The binder in these notes, a nanobody, covers a patch of helical surface on its target. Part of that patch is greasy, lined with aliphatic and aromatic side chains. Beside it lies an acidic stretch rich in aspartate and glutamate. A good binder has to satisfy both halves at once.

The target is a transcriptional regulator from Pseudomonas, and the chain shown may be only one domain of it. Every gain, loss and tie below is a computed estimate, as are the structures; nothing here has been measured.

Target sequence: MNGDDSPIEFRDREHISLFLSGSLEGGSIDDAAEAFGVVIRAYGVDKMARESRLSVEHLARSFGDRGDPDLSTVLAVMKVLDILLTTRVKDEREDD
Starting binder sequence: EVQLVESGGGLVQAGGSLRLSCVASGITSNFDWAAWYRQPPGNERDWVATIYGEMTFYADSVKGRFTVSRDNAKNTLYLQMNSLEPEDTATYYCWDRKNRIWGQGTLVTVSS

Structure prediction before any mutation:
Amino acid sequence: MNGDDSPIEFRDREHISLFLSGSLEGGSIDDAAEAFGVVIRAYGVDKMARESRLSVEHLARSFGDRGDPDLSTVLAVMKVLDILLTTRVKDEREDD
Amino acid sequence: EVQLVESGGGLVQAGGSLRLSCVASGITSNFDWAAWYRQPPGNERDWVATIYGEMTFYADSVKGRFTVSRDNAKNTLYLQMNSLEPEDTATYYCWDRKNRIWGQGTLVTVSS
Repeated sequence: MNGDDSPIEFRDREHISLFLSGSLEGGSIDDAAEAFGVVIRAYGVDKMARESRLSVEHLARSFGDRGDPDLSTVLAVMKVLDILLTTRVKDEREDD
Repeated sequence: EVQLVESGGGLVQAGGSLRLSCVASGITSNFDWAAWYRQPPGNERDWVATIYGEMTFYADSVKGRFTVSRDNAKNTLYLQMNSLEPEDTATYYCWDRKNRIWGQGTLVTVSS
């Protein structure tokens, strides 16, 4: 396996998905933005910017501390990560 | 007064190892979601590693050399740093999501 653009391994994507899902279920935009920011930095900020067609500055602003990313930005990042956004009905015992 | 206190920094030769510790003071934190950042002299604070539950994430520059971990019994977050390079010279900070606070930092200097 050789090259700068090696695909994310399947196991890494599962871990990324679990992390992002957990951050979203808490309902805090700050937590969600932080989690995406971590994933973007682990992926490579320049690589993400290139592949999502977003600027490095836009990514930093959207997913930094206290970021407030719009949905199109979130979906663009998720598309690069090859992770789907889905919804489910909340379990009656899932509060908070 | 709630704070995080880093320790374990110092002067080390390139290729050496250090273990940083971060202890929560005035609060109880399990560091379920926590991170290490570093600020090289004269530069912005950079992300190093994050721990979330049993998962860990690392900046590309430290993968394979640094390991983040926690010891819940000691209320302590760790960063094991191996194969240190001069470029790792920085003040290292811990961050705790639960309390959204930063530590005061511990200086690591790696000499060639």

Residues are numbered sequentially along each chain, so binder numbers may differ from antibody schemes. In the starting model, binder W33 (CDR1) lies against target F19, S23, D31, E34 and A35. From CDR2, T50, Y52, M55 and F57 cover the greasy side, around target H15, L18, F19 and V38. From CDR3, R97 and R100 form salt bridges with target D31. Framework residue W47 rests on target V38, R41 and A42.

Each trial changes the parent, the best design so far. Try to predict each result before reading on.

## Trial 1: K98G

The first substitution is in CDR3, where K98 sits between the two arginines and has no steady contact with the target. Glycine removes its whole side chain, charge included.

Taken alone, the K98G variant may well bind the target more tightly than the parent, by the model's prediction. It becomes the new parent.

G98 has no steady target contact either, so the contacts do not explain the gain.

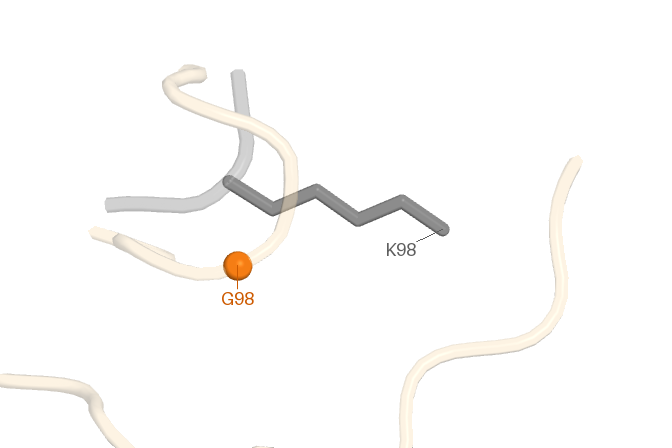
Close-up of K98G, with the old side chain gray and the new one orange; target residues would be blue, but none is close enough to be drawn. Throughout, dashed lines are the polar contacts of just the one model drawn; the text counts only contacts that most of the models share.

## Trial 2: M55I

M55 is in CDR2, and in the parent it leans on target H15. Isoleucine is also hydrophobic, but branched and less flexible.

Assessed with M55I, the binder is predicted to outperform the parent, and the substitution is carried forward.

I55 touches target L18 as well as H15. Elsewhere, F57 gains contact with target A42, and R97 now packs against target E34 and forms a salt bridge with it. A compact greasy side chain probably suits this spot, though the gains elsewhere may matter as much.

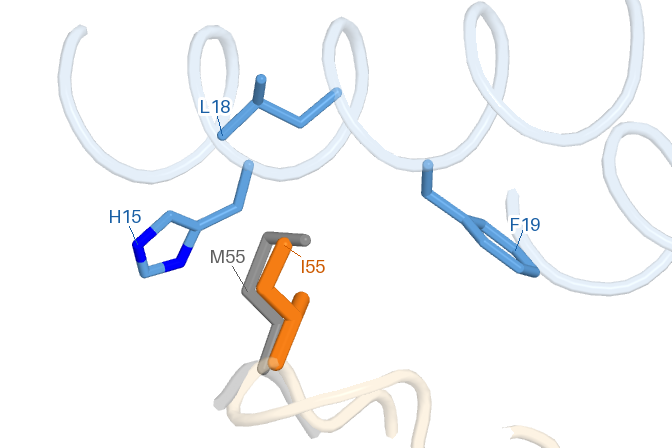
Close-up of M55I with target residues H15, L18 and F19.

## Trial 3: F57M

F57, also in CDR2, lies against target I16, F19, V38 and A42. Methionine keeps the greasy character but gives up the aromatic ring.

The binder bearing F57M is predicted to engage the target far less tightly than the parent does, so the parent stays.

M57 holds on to F19 and V38 but loses I16 and A42. Nearby, W33 loses E34, T50 trades V38 for F19, and W95 picks up a contact with E34. The likely reason is that a flexible chain cannot replace the ring's broad greasy face.

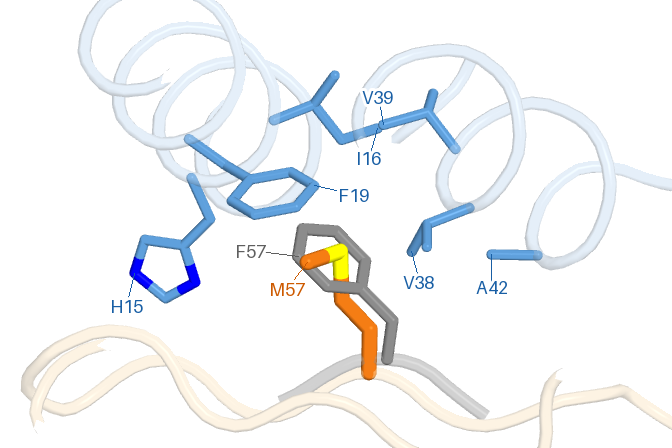
Close-up of F57M with target residues H15, I16, F19, V38, V39 and A42.

## Trial 4: F57Y

The same position now receives tyrosine. The ring stays, with a hydroxyl added, where F57 meets target I16, F19, V38 and A42.

Per the model, binding after F57Y moves sharply downward relative to the parent, which is kept.

The model settles on no reliable placement for this variant, so there are no new contacts to interpret. One plausible reading is that a polar hydroxyl is unwelcome among these hydrophobic side chains.

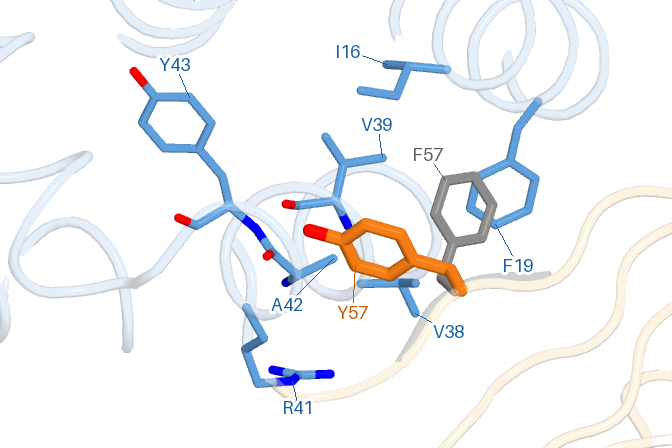
Close-up of F57Y, laid onto the earlier design's pose, with target residues I16, F19, V38, V39, R41, A42 and Y43.

## Trial 5: R97K

Attention turns to CDR3. R97 packs against target D31 and E34 and forms salt bridges with both. Lysine is a different shape but carries the same positive charge.

For the R97K variant, we'd expect binding to be about on par with the parent's. With no improvement, the parent is unchanged.

K97 reproduces both salt bridges and both packing contacts. Positive charge opposite two acids is probably what counts here.

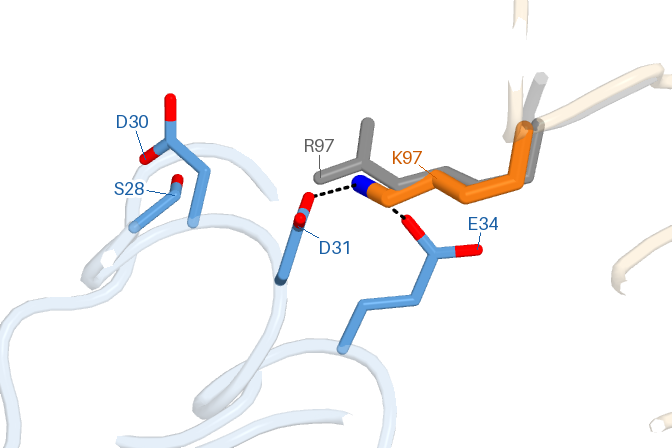
Close-up of R97K with target residues S28, D30, D31 and E34.

## Trial 6: W33F

W33 in CDR1 spans target F19, S23, D31, E34 and A35. Phenylalanine is aromatic too, but smaller.

Bearing the W33F substitution, the binder is predicted to bind the target much less strongly. The parent remains.

No trustworthy pose emerges, so the new contacts are unknown. The smaller ring probably cannot cover the ground that tryptophan does.

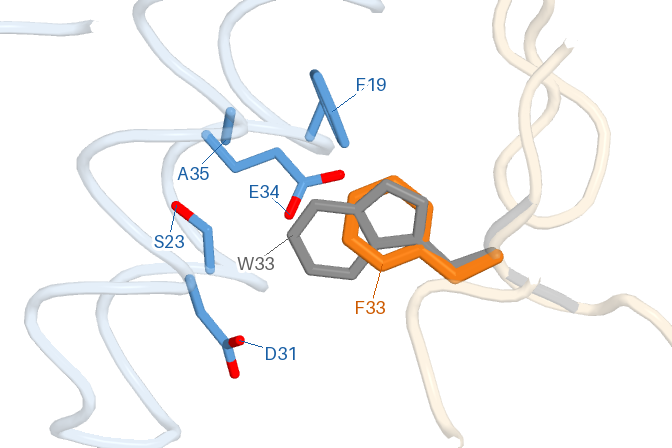
Close-up of W33F, laid onto the earlier design's pose, with target residues F19, S23, D31, E34 and A35.

## Trial 7: R97G

Back at R97, with its salt bridges to target D31 and E34, glycine takes away the side chain altogether.

Taken alone, the R97G variant may well bind the target far less tightly than the parent, according to the prediction. It is not carried forward.

G97 makes no steady contact, and the binder is modelled in a different pose. Losing the positive charge opposite the acids is the likely cause.

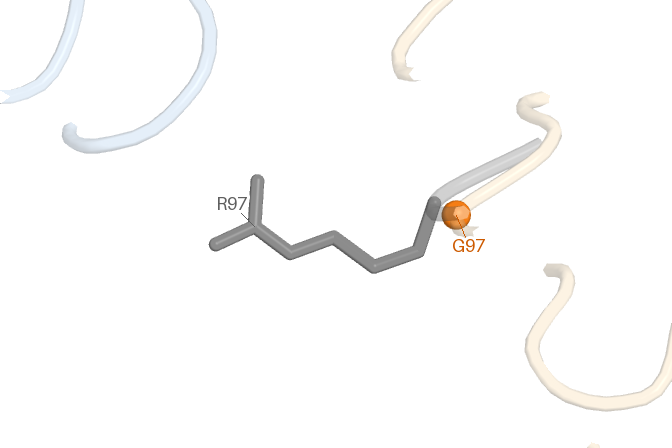
Close-up of R97G, with the old binder laid onto the new pose; no target residue is close enough to be drawn.

## Trial 8: R97F

Phenylalanine restores bulk at position 97 but not charge. The residue it replaces still pairs with target D31 and E34.

Assessed with R97F, the binder is predicted to underperform the parent, which is retained.

The pose shifts again, and F97 now rests on target H15 and I16. It finds greasy neighbors, but that seems not to make up for the lost ion pairs.

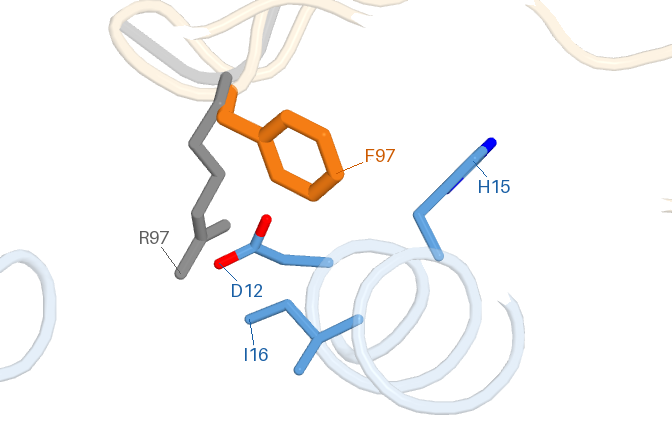
Close-up of R97F, with the old binder laid onto the new pose, and target residues D12, H15 and I16.

## Trial 9: Y52F + F57Y + R97S

Three substitutions arrive together. Y52 touches target F19; F57 covers target I16, F19, V38 and A42; R97 pairs with target D31 and E34.

The binder bearing Y52F + F57Y + R97S is predicted to engage the target far less tightly than the parent does, and the parent stands.

None of the three new residues has a reliable placement. F57Y alone was already predicted to be far worse, so it could account for the result. The shares of Y52F and R97S cannot be separated.

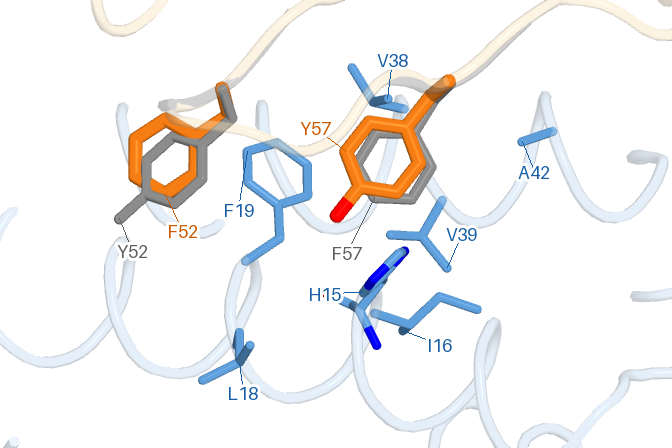
Close-up of F57Y and Y52F, laid onto the earlier design's pose, with target residues H15, I16, L18, F19, V38, V39 and A42.

## Trial 10: T50V

T50 in CDR2 packs against target V38. Valine is nearly the same size but swaps the hydroxyl for a methyl group.

Per the model, binding after T50V moves far downward relative to the parent, so the parent is kept.

V50 keeps V38 and adds target F19. Binder D46 gains a salt bridge with target R41, and F57 gains V39. Yet W33 loses target D31, E34 and A35, which probably outweighs those gains. Why so small a change disturbs W33 is unclear.

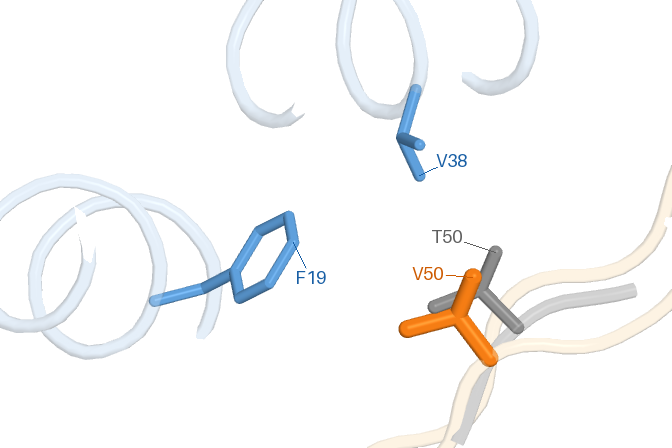
Close-up of T50V with target residues F19 and V38.

## Trial 11: D32N + Y58F + W95Y

Another trio. D32 in CDR1 has no steady target contact, Y58 in CDR2 just grazes target A42, and W95 in CDR3 hydrogen-bonds to target E34.

For the D32N + Y58F + W95Y variant, we'd expect binding to be stronger than the parent's. All three substitutions pass into the new parent.

N32 still makes no steady contact, F58 still grazes A42, and Y95 loses the bond to E34. F57 gains target V39, while R97 no longer packs on D31. These contacts do not clearly explain the gain, and no single substitution can take the credit.

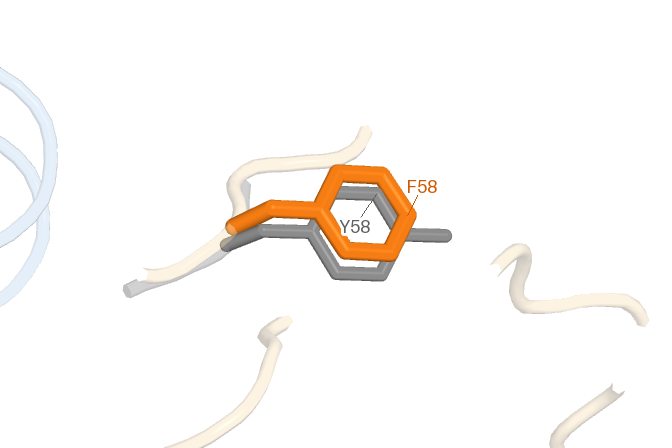
Close-up of Y58F; no target residue is close enough to be drawn.

## Trial 12: Y52L

Y52 in CDR2 packs on target F19. Leucine is greasy but has no ring.

Bearing the Y52L substitution, the binder is predicted to bind the target far less strongly. The parent stays in place.

The model gives no dependable pose. Losing an aromatic partner for F19 is a reasonable suspect.

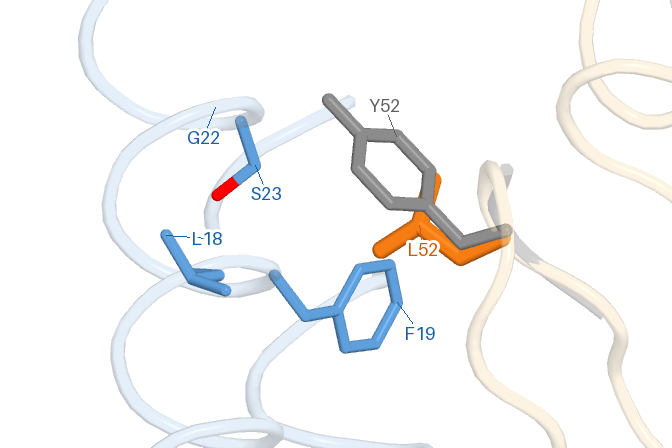
Close-up of Y52L, laid onto the earlier design's pose, with target residues L18, F19, G22 and S23.

## Trial 13: Y52W

Tryptophan now replaces Y52, beside target F19. It is aromatic, and larger than tyrosine.

Taken alone, the Y52W variant may well bind the target about as tightly as the parent, the model predicts. The parent does not change.

W52 keeps F19 and adds target L18 and G22. The position evidently has room for a larger ring, though the extra contacts bring no predicted gain.

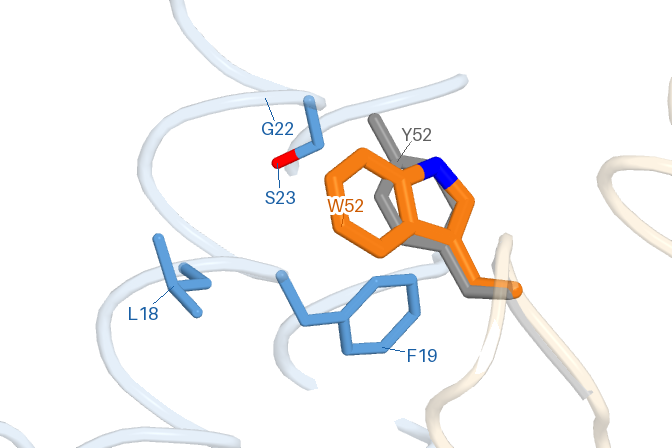
Close-up of Y52W with target residues L18, F19, G22 and S23.

## Trial 14: N32Y + I55R + Y95W

N32 and Y95 have no steady target contacts, while I55 packs on target H15 and L18. All three change at once.

Assessed with N32Y + I55R + Y95W, the binder is predicted to fall far short of the parent, which is retained.

The pose is different. R55 only brushes target E34, W95 packs on and hydrogen-bonds to target H15, and Y32 makes no steady contact. Putting a charge where I55 met greasy neighbors may well hurt, but the trial does not isolate it.

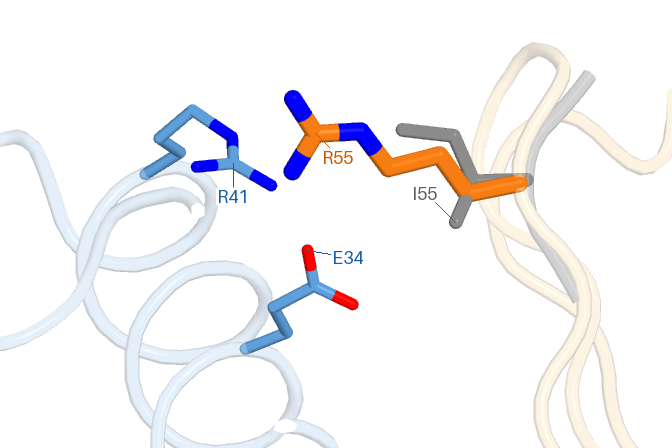
Close-up of I55R, with the old binder laid onto the new pose, and target residues E34 and R41.

## Trial 15: W33Y

W33 again, touching target F19, S23, D31, E34 and A35. Tyrosine is a smaller ring with a hydroxyl.

The binder bearing W33Y is predicted to engage the target less tightly than the parent does, so the parent holds.

Y33 keeps only F19, and R97 loses its hydrogen bond to the backbone of target D30. As with phenylalanine, the smaller side chain probably covers too little.

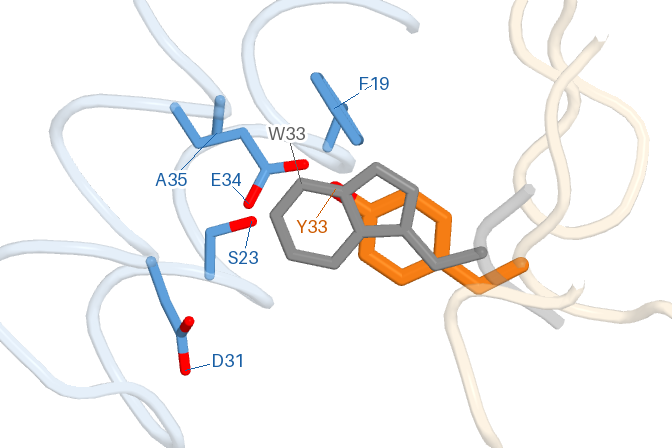
Close-up of W33Y with target residues F19, S23, D31, E34 and A35.

## Trial 16: Y52I

Isoleucine takes the place of Y52, which packs on target F19. Like leucine, it is greasy and ringless.

Per the model, binding after Y52I moves steeply downward relative to the parent, and the parent is kept.

Again no reliable pose results. The pattern at this position fits a need for an aromatic ring.

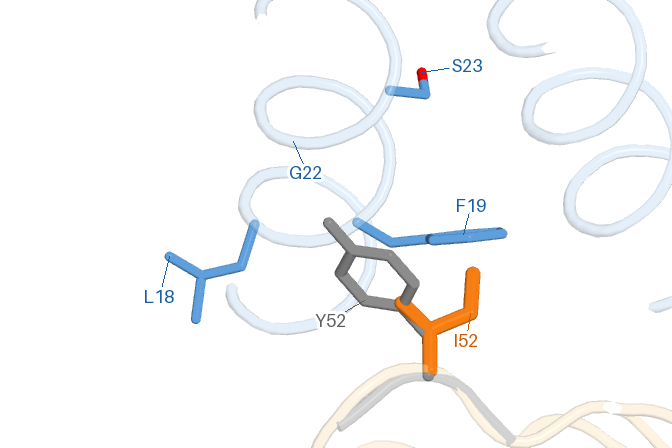
Close-up of Y52I, laid onto the earlier design's pose, with target residues L18, F19, G22 and S23.

## Trial 17: I55L + F58I + R97M

I55 packs on target H15 and L18, and F58 grazes target A42. R97 hydrogen-bonds to the backbone of target D30, forms a salt bridge with D31 and packs on E34.

For the I55L + F58I + R97M variant, we'd expect binding to be far weaker than the parent's. The parent is unchanged.

L55 keeps only H15, I58 still grazes A42, and M97 packs on D31 and E34 without a salt bridge. F57 also loses V39 and A42. The missing charge at 97 is a likely contributor, but the three effects cannot be separated.

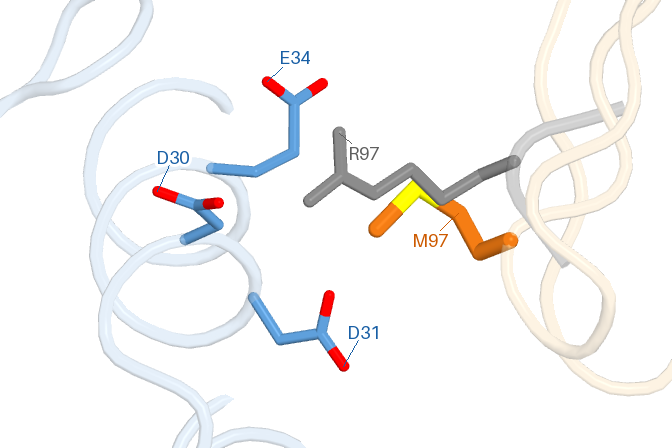
Close-up of R97M with target residues D30, D31 and E34.

## The best design and its lessons

The overall best is the parent set in trial 11, carrying K98G, M55I, D32N, Y58F and W95Y. Its binding is predicted to be far stronger than the starting design's.

Final binder sequence: EVQLVESGGGLVQAGGSLRLSCVASGITSNFNWAAWYRQPPGNERDWVATIYGEITFFADSVKGRFTVSRDNAKNTLYLQMNSLEPEDTATYYCYDRGNRIWGQGTLVTVSS

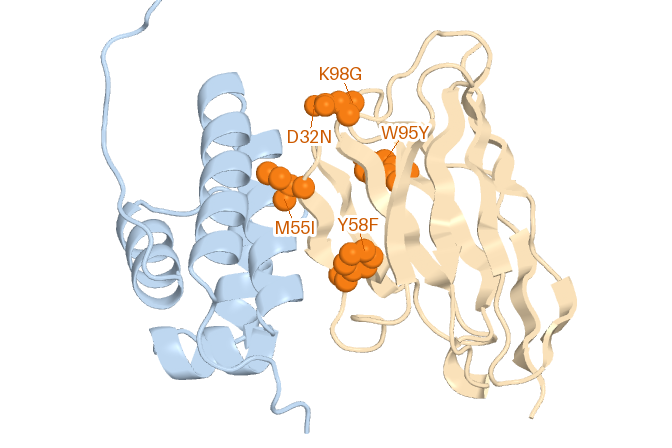
The whole final complex, with the target pale blue, the binder pale orange, and the side chains that differ from the start as orange spheres.

On the greasy side of this target, the predictions favor large aromatic side chains. Position 33 wants tryptophan; both smaller rings lose ground. Position 52 accepts tyrosine or tryptophan but not leucine or isoleucine, while phenylalanine was seen only in company. Position 57 wants phenylalanine: methionine lacks the ring, and tyrosine adds a polar group. Position 55 favors isoleucine over methionine; leucine and arginine appeared there only in losing combinations, so their own effects remain open.

Facing target D30, D31 and E34, position 97 wants a positive charge. Arginine and lysine perform alike, and every uncharged replacement falls short, though serine and methionine were tried only alongside other changes. R100 also pairs with these acids but was never varied.

Two lessons are less well explained. Threonine is favored at position 50, even though valine is close in size. Glycine is favored over lysine at 98, so positive charge is not helpful everywhere in CDR3. The benefit of D32N, Y58F and W95Y belongs to the group until each is tested alone.

For this target, then, the predictions favor keeping the broad rings and the charge at 97, and avoiding smaller or ringless side chains at 33, 52 and 57.